# Fitting a nanobody to a ribbon-helix-helix domain protein

The site posed a problem of mixed chemistry: a largely helical surface where methionines, leucines and aromatic rings lay beside acidic and basic side chains. A binder had to cover the nonpolar parts without stranding charges away from water. The target was a ribbon-helix-helix domain-containing protein from Alphaproteobacteria, possibly just one domain of it.

Target: MTYLHTSTLAPDHLHGGSPRPNPASTGRRLKRNVCVGNRRTTIVLEAYVWDCIDSMLSRENVTLDAFCNMVETARRHSSMASSARLVVLAYFRLL

Starting nanobody: EVQLVESGGGVVQPGGSLRLSCVASRISSRILGLAWYRQTPGNQRDWLATIDLLGFTNYADSVKGRFTVSRDNAKNTVYLQMNSLRPEDTALYYCRDELRGYWGQGTLVTVSS

Backbone model:
């Protein structure tokens, strides 16, 4: 198995996928488009938070749209991004 | 397979109170967000209230101030406390897992003088 590498010793390439960002870049904000109800919206969250959300979605076998629709139904004064961040944090804290 | 089980329905006089419970039947499933709905014959299910994993809540105007949703994460259970009940609150009450869209079987609440 060929080990592909953008740097000489980064272990991120051991799982055969695209290189994962280093910890300094995990705070970079990334946007994703989601459908909430019958409208499209954009959520901007830190790369690390997206990684946590993706892990939760995989564990629960659900889509990002389903998660975001659930977050929207309980959301009051906080933004979608803030609410999603808190829910995913609570999810992993309560494991 | 997750099943939701409602309980606590019954007959009560106007002005009375009831507490409904919704429990997930499988221990491995976590309720991230749950909502209560009610249905009268010939009508769509009406949303009443939602609670998320953090305990944040939202209510329909028709029940705000009279109904309170709460949760006990240790028991994987969500409650609907219904106060100041009126004849128009007579309905079949359902809980729904808002992440997966699963419905419970319903529990009947009858408010009758």
């Amino acid at each position: 198995m060929t080990y592909l590498h953008t740097s000489t010793l980064a272990p991120d390439h051991l799982h055969g996928g695209s290189p994962r960002p280093n910890p300094a870049s995990t705070g970079r904000r990334l946007k994703r488009n989601v459908c909430v109800g019958n409208r499209r919206t954009t959520i901007v969250l830190e790369a690390y938070v997206w990684d946590c959300i993706d892990s939760m979605l995989s564990r629960e076998n659900v889509t990002l749209d389903a998660f975001c629709n659930m977050v929207e139904t309980a959301r009051r004064h906080s933004s979608m991004a803030s609410s999603a961040r808190l829910v995913v944090l609570a999810y992993f804290r309560l494991l | 397979e997750v099943q939701l089980v409602e309980s606590g329905g019954g007959v009560v006089q106007p002005g009375g109170s009831l507490r409904l419970s919704c429990v997930a039947s499988r221990i491995s499933s976590r309720i991230l967000g749950l909502a209560w709905y009610r249905q009268t014959p010939g009508n769509q299910r009406d949303w009443l209230a939602t609670i998320d994993l953090l305990g944040f809540t939202n209510y329909a105007d028709s029940v705000k101030g009279r109904f309170t949703v709460s949760r006990d994460n240790a028991k994987n259970t969500v409650y609907l406390q219904m106060n100041s009940l009126r004849p128009e609150d007579t309905a079949l009450y359902y809980c729904r897992d808002e992440l997966r869209g699963y419905w419970g079987q319903g529990t009947l609440v009858t408010v009758s003088s």

All structures and outcomes were computed rather than measured, so the effects on binding may be mistaken. Numbering is sequential along each chain, not by an antibody scheme, and residues are the binder's unless assigned to the target.

## Step 1: p.Leu32Phe and p.Asn58Asp

Leu32 in CDR1 lay against target Met56, Met70 and Tyr91, and Asn58 in CDR2 against target Arg76. The pair was computed to be neutral, so the starting design remained the current lead. Phe32 additionally reached target Glu60 and Val87, while Asp58 only grazed the arginine. Contacts lost elsewhere may have offset the ring's reach.

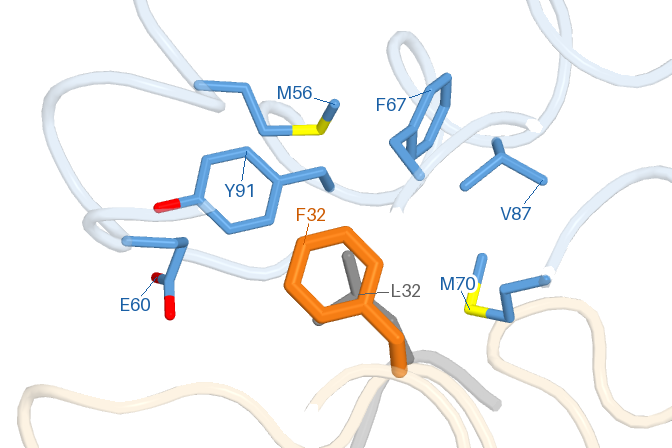
The p.Leu32Phe change near target Met56, Met70 and Tyr91, with the old side chain gray, the new one orange and target residues blue. In every panel, a dashed line is a polar contact in that particular model; the text counts only contacts that most of the models share.

## Step 2: p.Leu32Ile and p.Thr57Lys

Leu32 was varied again, along with Thr57 in CDR2, which brushed target Ala74 and Arg76. By the model, binding was about as likely as before, and neither change was kept. Ile32 touched target Glu60 and Tyr91 but left both methionines; Lys57 stayed peripheral. Position 32 seemed to tolerate several hydrophobic shapes.

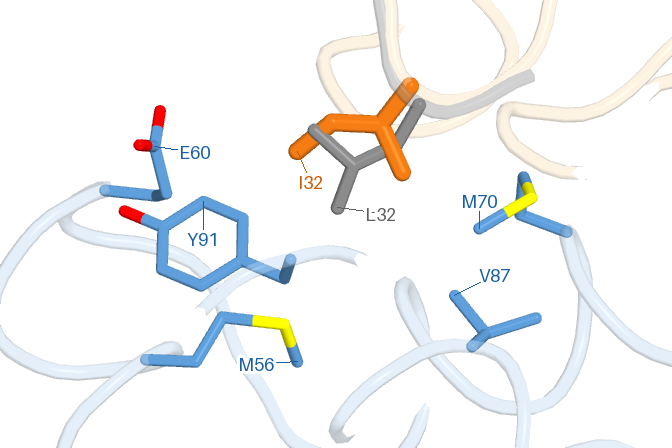
The p.Leu32Ile change among target Met56, Glu60, Met70 and Tyr91.

## Step 3: p.Phe56Trp and p.Arg100Ser

Phe56 in CDR2 rested on target Leu86. Arg100 in CDR3 formed a salt bridge with target Glu60 and a hydrogen bond to its backbone. This variant was less likely to bind, by the model, and was dropped. Trp56 spread onto target Ser78 and Ser83, but Ser100 made no lasting contact. Losing the charge pair was a plausible cause, though not an isolated one.

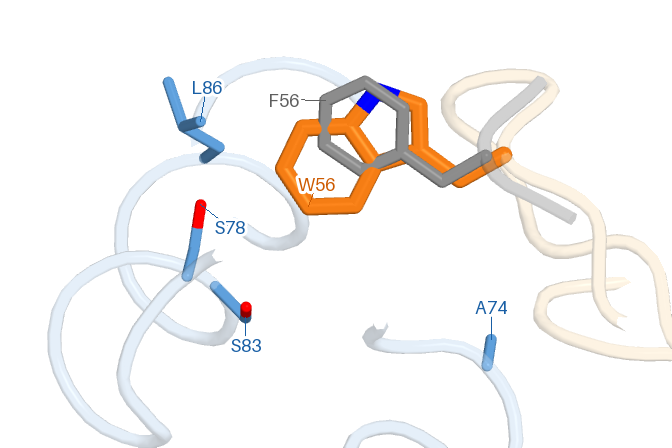
The p.Phe56Trp change beside target Ser78, Ser83 and Leu86.

## Step 4: p.Leu99Glu and p.Arg100Gln

Leu99 in CDR3 covered target Val62, Phe67 and Met70, while Arg100 held target Glu60. Replacing both was computed to be unfavorable, and the current lead stood. No reliable binding pose emerged. An acid facing a nonpolar patch, the missing positive charge, or both could have been responsible.

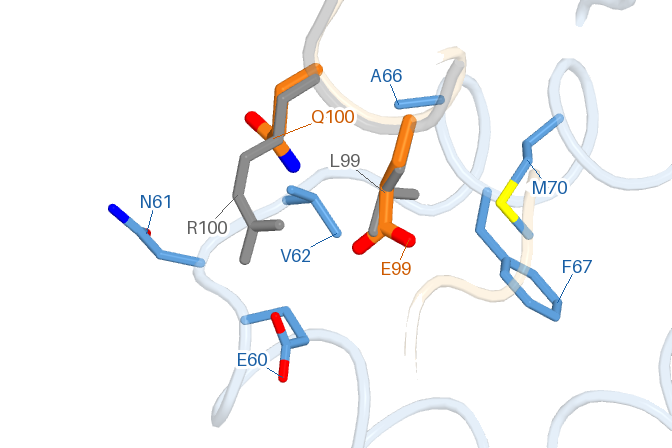
The p.Leu99Glu and p.Arg100Gln changes laid onto the earlier pose, near target Glu60, Val62, Phe67 and Met70.

## Step 5: p.Arg30Ile and p.Asp52Leu

Arg30 in CDR1 touched target Leu94 and hydrogen-bonded to its backbone; Asp52 in CDR2 sat against target Ala74. The model made this variant far more likely to bind, and it became the current lead. Ile30 met target Tyr91 and Leu94, and Leu52 met target Met70, Val71 and Ala74. Exchanging charges for hydrocarbon probably lowered the cost of shedding water on these surfaces, although each change's share was unknown.

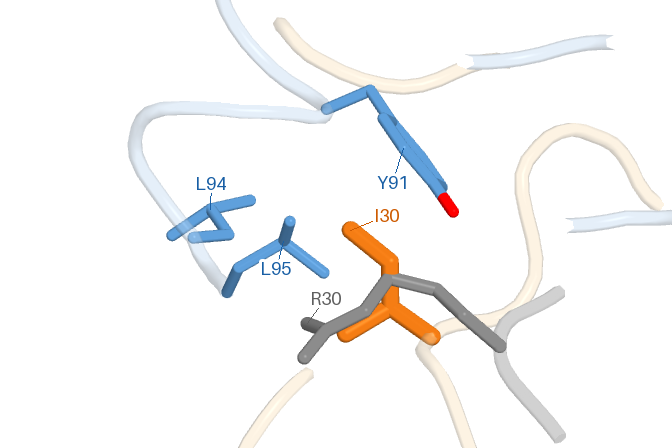
The p.Arg30Ile change near target Tyr91, Leu94 and Leu95.

## Step 6: p.Leu54Asp and p.Gly55Val

In CDR2, Leu54 contacted target Leu86 and Ala90, whereas Gly55 had no stable partner. The computed effect was neutral, and the pair was set aside. Asp54 only skimmed target Ala90 and Leu94, while Val55 settled on target Val87, perhaps making up for the packing surrendered next door.

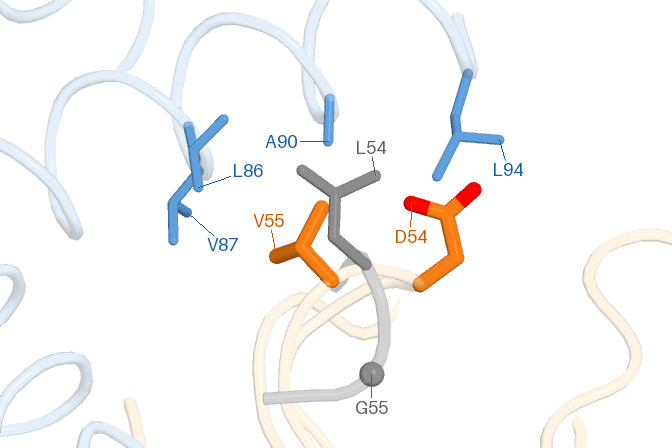
The p.Leu54Asp and p.Gly55Val changes beside target Leu86, Val87, Ala90 and Leu94.

## Step 7: p.Thr50Ser

Thr50 in CDR2 touched target Thr73 and Ala74, hydrogen-bonding to the former. Serine left the modelled likelihood of binding about the same and was not adopted. It retained only the packing against target Thr73, suggesting that the hydrogen bond contributed little.

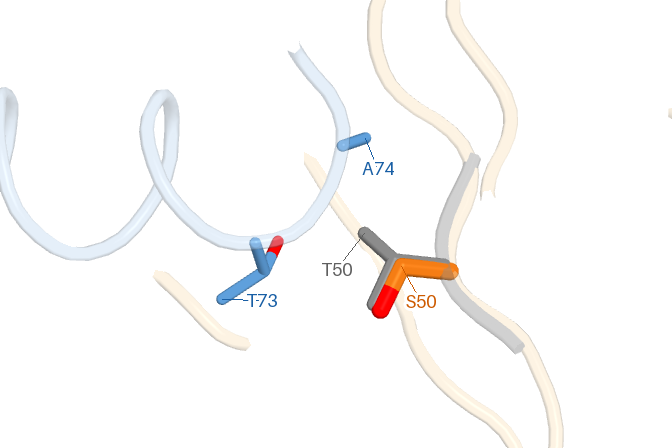
The p.Thr50Ser change beside target Thr73 and Ala74.

## Step 8: p.Arg100Tyr

Arg100 still paired with target Glu60 and also leaned on target Val62. Tyrosine was computed to be strongly unfavorable, so arginine stayed. Tyr100 hydrogen-bonded to the glutamate's backbone and side chain and kept the valine contact, but could not form a salt bridge. This single change pointed to the importance of positive charge, consistent with steps 3 and 4.

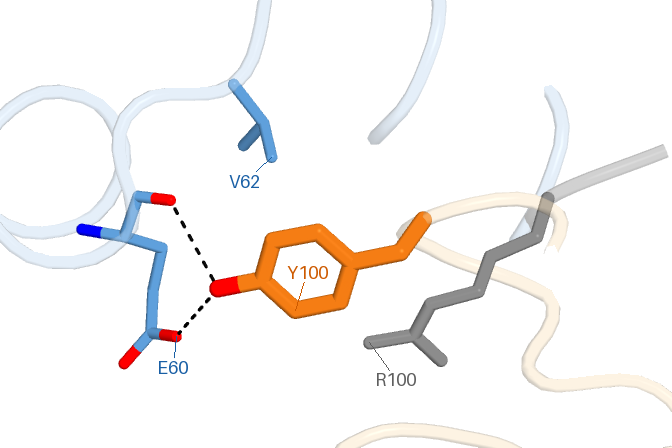
The p.Arg100Tyr change facing target Glu60 and Val62.

## Step 9: p.Phe56Tyr and p.Asn58Asp

Phe56 lay on target Leu86 and Val87. Asn58 touched target Ala74 and Arg76 and hydrogen-bonded to the backbone of target Thr73. By the model, the variant was less likely to bind, and it was discarded. Tyr56 added target Ala74 and Ser83, and Asp58 formed a salt bridge with target Arg76. However, both Asn58's and Thr50's hydrogen bonds to target Thr73 disappeared. The contacts gave no clear explanation.

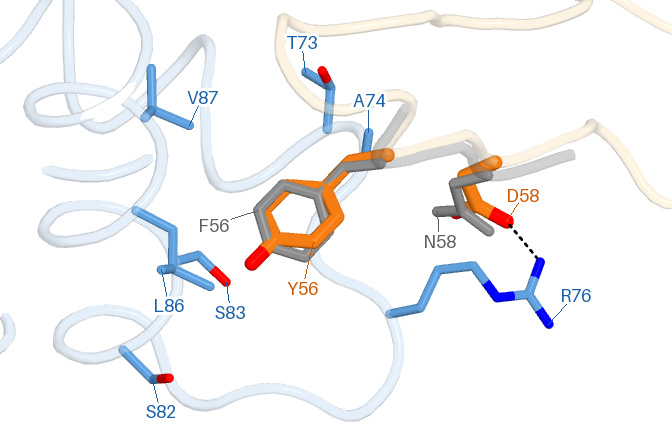
The p.Phe56Tyr and p.Asn58Asp changes near target Thr73, Arg76, Ser83 and Leu86.

## Step 10: p.Leu54Asp and p.Glu98Met

Leu54 rested on target Leu86 and Ala90, and Glu98 in CDR3 on target Met70. The combination was computed to be favorable and became the current lead. Unlike in step 6, Asp54 formed a salt bridge with target Arg75, while contacting target Leu86 and Val87. Met98 covered target Met70 and Thr73. A partnered acid and a better nonpolar match could each have helped.

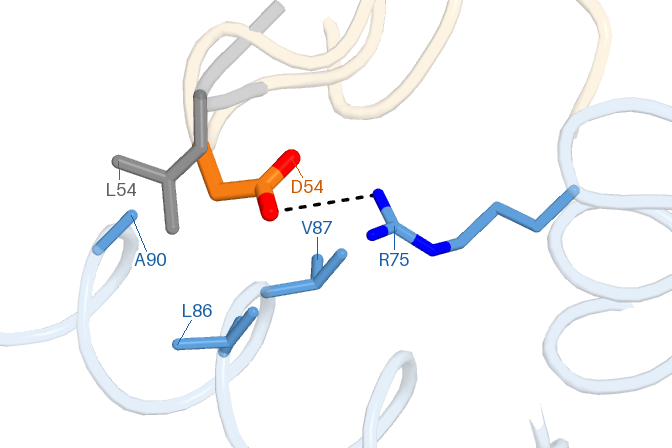
The p.Leu54Asp change near target Arg75, Leu86 and Val87.

## Step 11: p.Phe56Val

Phe56 now lay against target Ala74 and Arg75. With valine, the design was about equally likely to bind, by the model, and the current lead was retained. Val56 scarcely reached the alanine, while Asn58 gained a hydrogen bond to that residue's backbone. The ring appeared dispensable here.

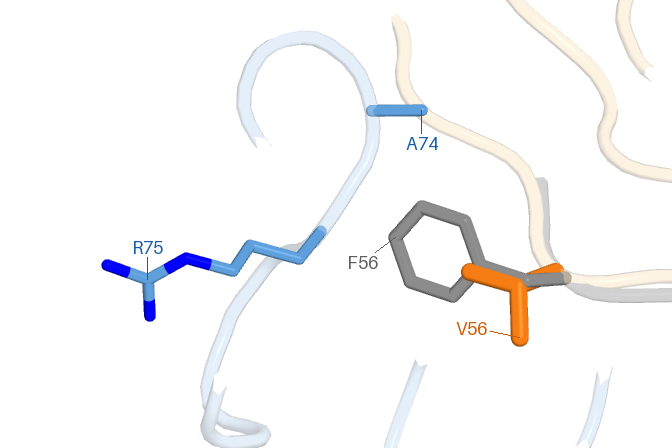
The p.Phe56Val change beside target Ala74 and Arg75.

## Step 12: p.Leu99Val

Leu99 contacted target Val62, Ala66 and Phe67. Shortening it was computed to be favorable, and Val99 was carried forward. It kept the first two partners and exchanged target Phe67 for target Met70. A compact hydrophobe may have seated more easily, though the contacts alone did not explain the gain.

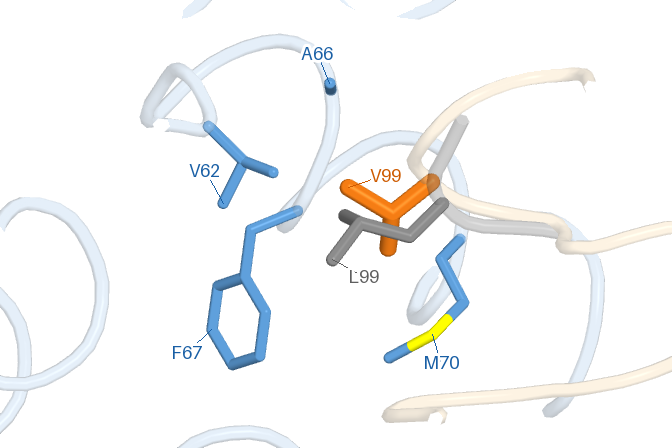
The p.Leu99Val change among target Val62, Ala66, Phe67 and Met70.

## Step 13: p.Ile30Glu and p.Gly33Asp

Ile30 touched target Tyr91, and its backbone hydrogen-bonded to target Glu60. Gly33, also in CDR1, grazed target Met70. The variant was far less likely to bind, by the model, and was abandoned. It had no dependable pose; repulsion from the target glutamate or crowding at position 33 might have contributed.

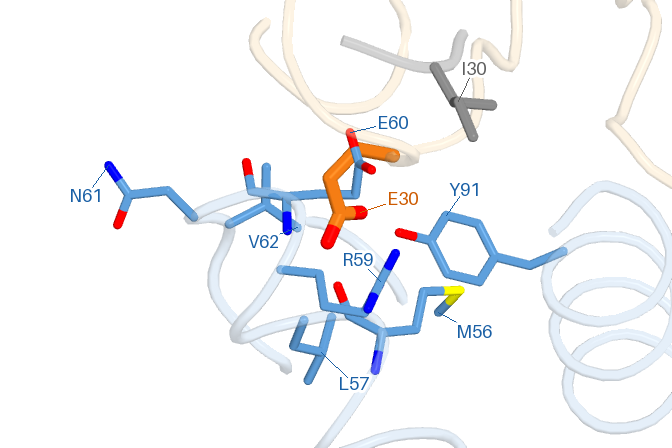
The p.Ile30Glu and p.Gly33Asp variant laid onto the earlier pose, showing position 30 near target Glu60 and Tyr91.

## Step 14: p.Ile30Tyr and p.Gly33Met

The same positions, beside target Tyr91 and Met70 respectively, received bulky, uncharged residues. The computed effect was strongly unfavorable, leaving the current lead in place. Tyr30 extended to target Leu94 and Leu95, and Met33 met target Met70 and Ala74, but Leu32, Met98 and Val99 lost contacts. Crowding at position 33 would fit both this step and the previous one, though position 30 also changed each time.

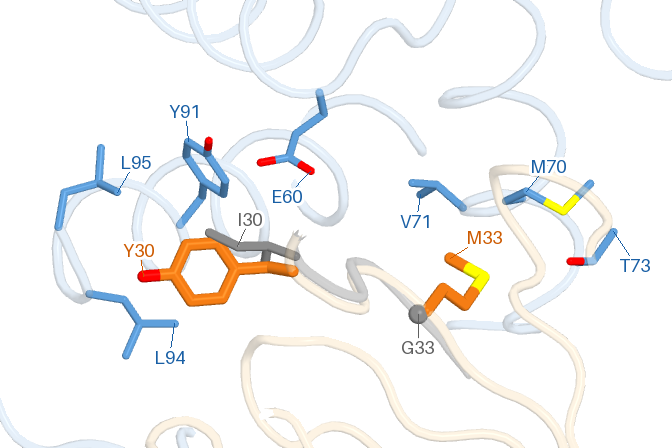
The p.Ile30Tyr and p.Gly33Met changes near target Met70, Tyr91, Leu94 and Leu95.

## Step 15: p.Asp54Leu

Asp54 paired with target Arg75 and touched target Leu86 and Val87. Restoring leucine made binding far less likely, by the model, so aspartate stayed. Leu54 returned to target Leu86 and Ala90, and Ile30 lost its backbone bond to target Glu60. Together with step 6, this suggested that aspartate was valuable when it could reach the arginine.

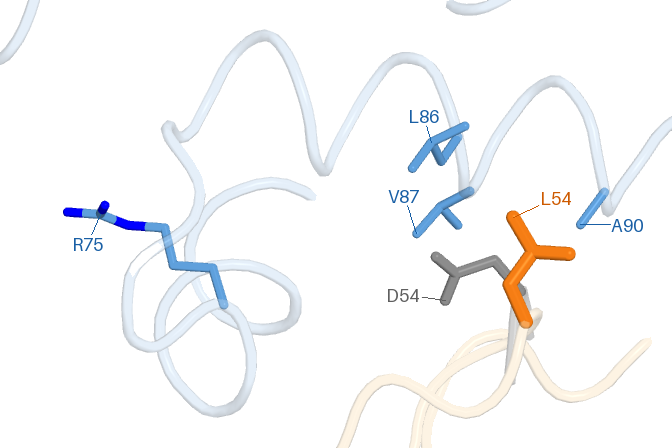
The p.Asp54Leu change near target Arg75, Leu86 and Ala90.

## Step 16: p.Leu32Phe and p.Leu53Trp

Leu32 contacted target Met56, Met70 and Tyr91; Leu53 in CDR2 contacted target Ala90, Tyr91 and Leu94. The pair was computed to be strongly unfavorable and was not kept. The binder shifted: both new rings met target Val87, and positions 30, 32 and 53 all left target Tyr91. Since Phe32 was tolerated in step 1, albeit in another background, the tryptophan or the combined bulk was the likelier cause.

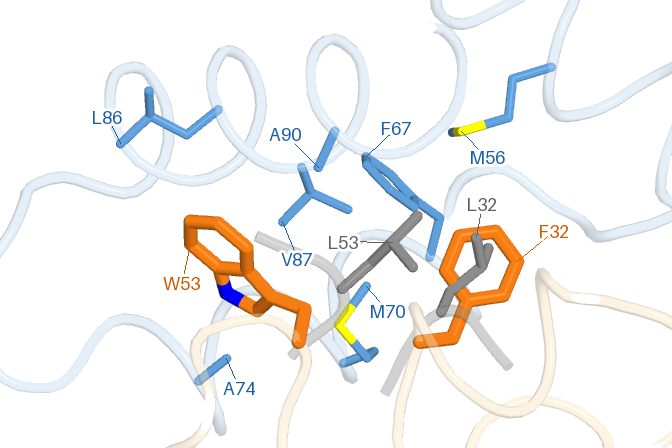
The p.Leu32Phe and p.Leu53Trp changes among target Met56, Met70, Val87 and Ala90.

## The final design

The best design came from step 12 and carried p.Arg30Ile, p.Asp52Leu, p.Leu54Asp, p.Glu98Met and p.Leu99Val. By the model, it was far more likely to bind than the start, with a confidently predicted interface.

Final sequence: EVQLVESGGGVVQPGGSLRLSCVASRISSIILGLAWYRQTPGNQRDWLATILLDGFTNYADSVKGRFTVSRDNAKNTVYLQMNSLRPEDTALYYCRDMVRGYWGQGTLVTVSS

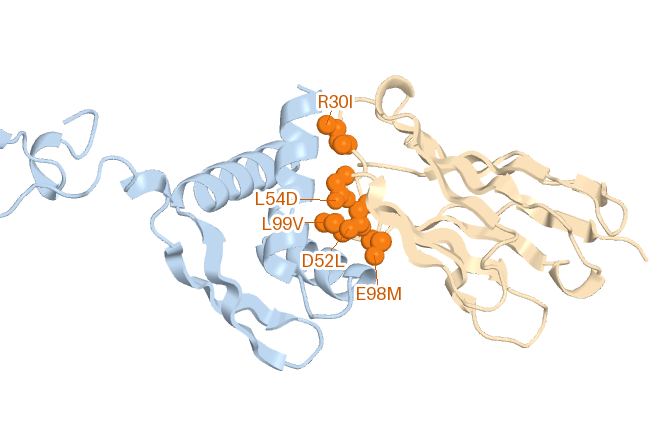
The final complex, with the target pale blue, the binder pale orange and side chains differing from the start as orange spheres.

## What this target wanted from a binder

The predictions favored moderately sized hydrophobes over the nonpolar surface: Ile30, Leu32 and Leu53 around target Tyr91, and Leu52, Met98 and Val99 around target Met70. They also favored two matched charges, Arg100 facing target Glu60 and Asp54 facing target Arg75, each supported by a single change. Positions 50 and 56 tolerated smaller residues.

The predictions argued against removing either salt bridge and, from paired changes only, against acids at 30 or 99, replacing Gly33, or large rings at 32 and 53 together. Extra contacts alone did not reliably improve predicted binding.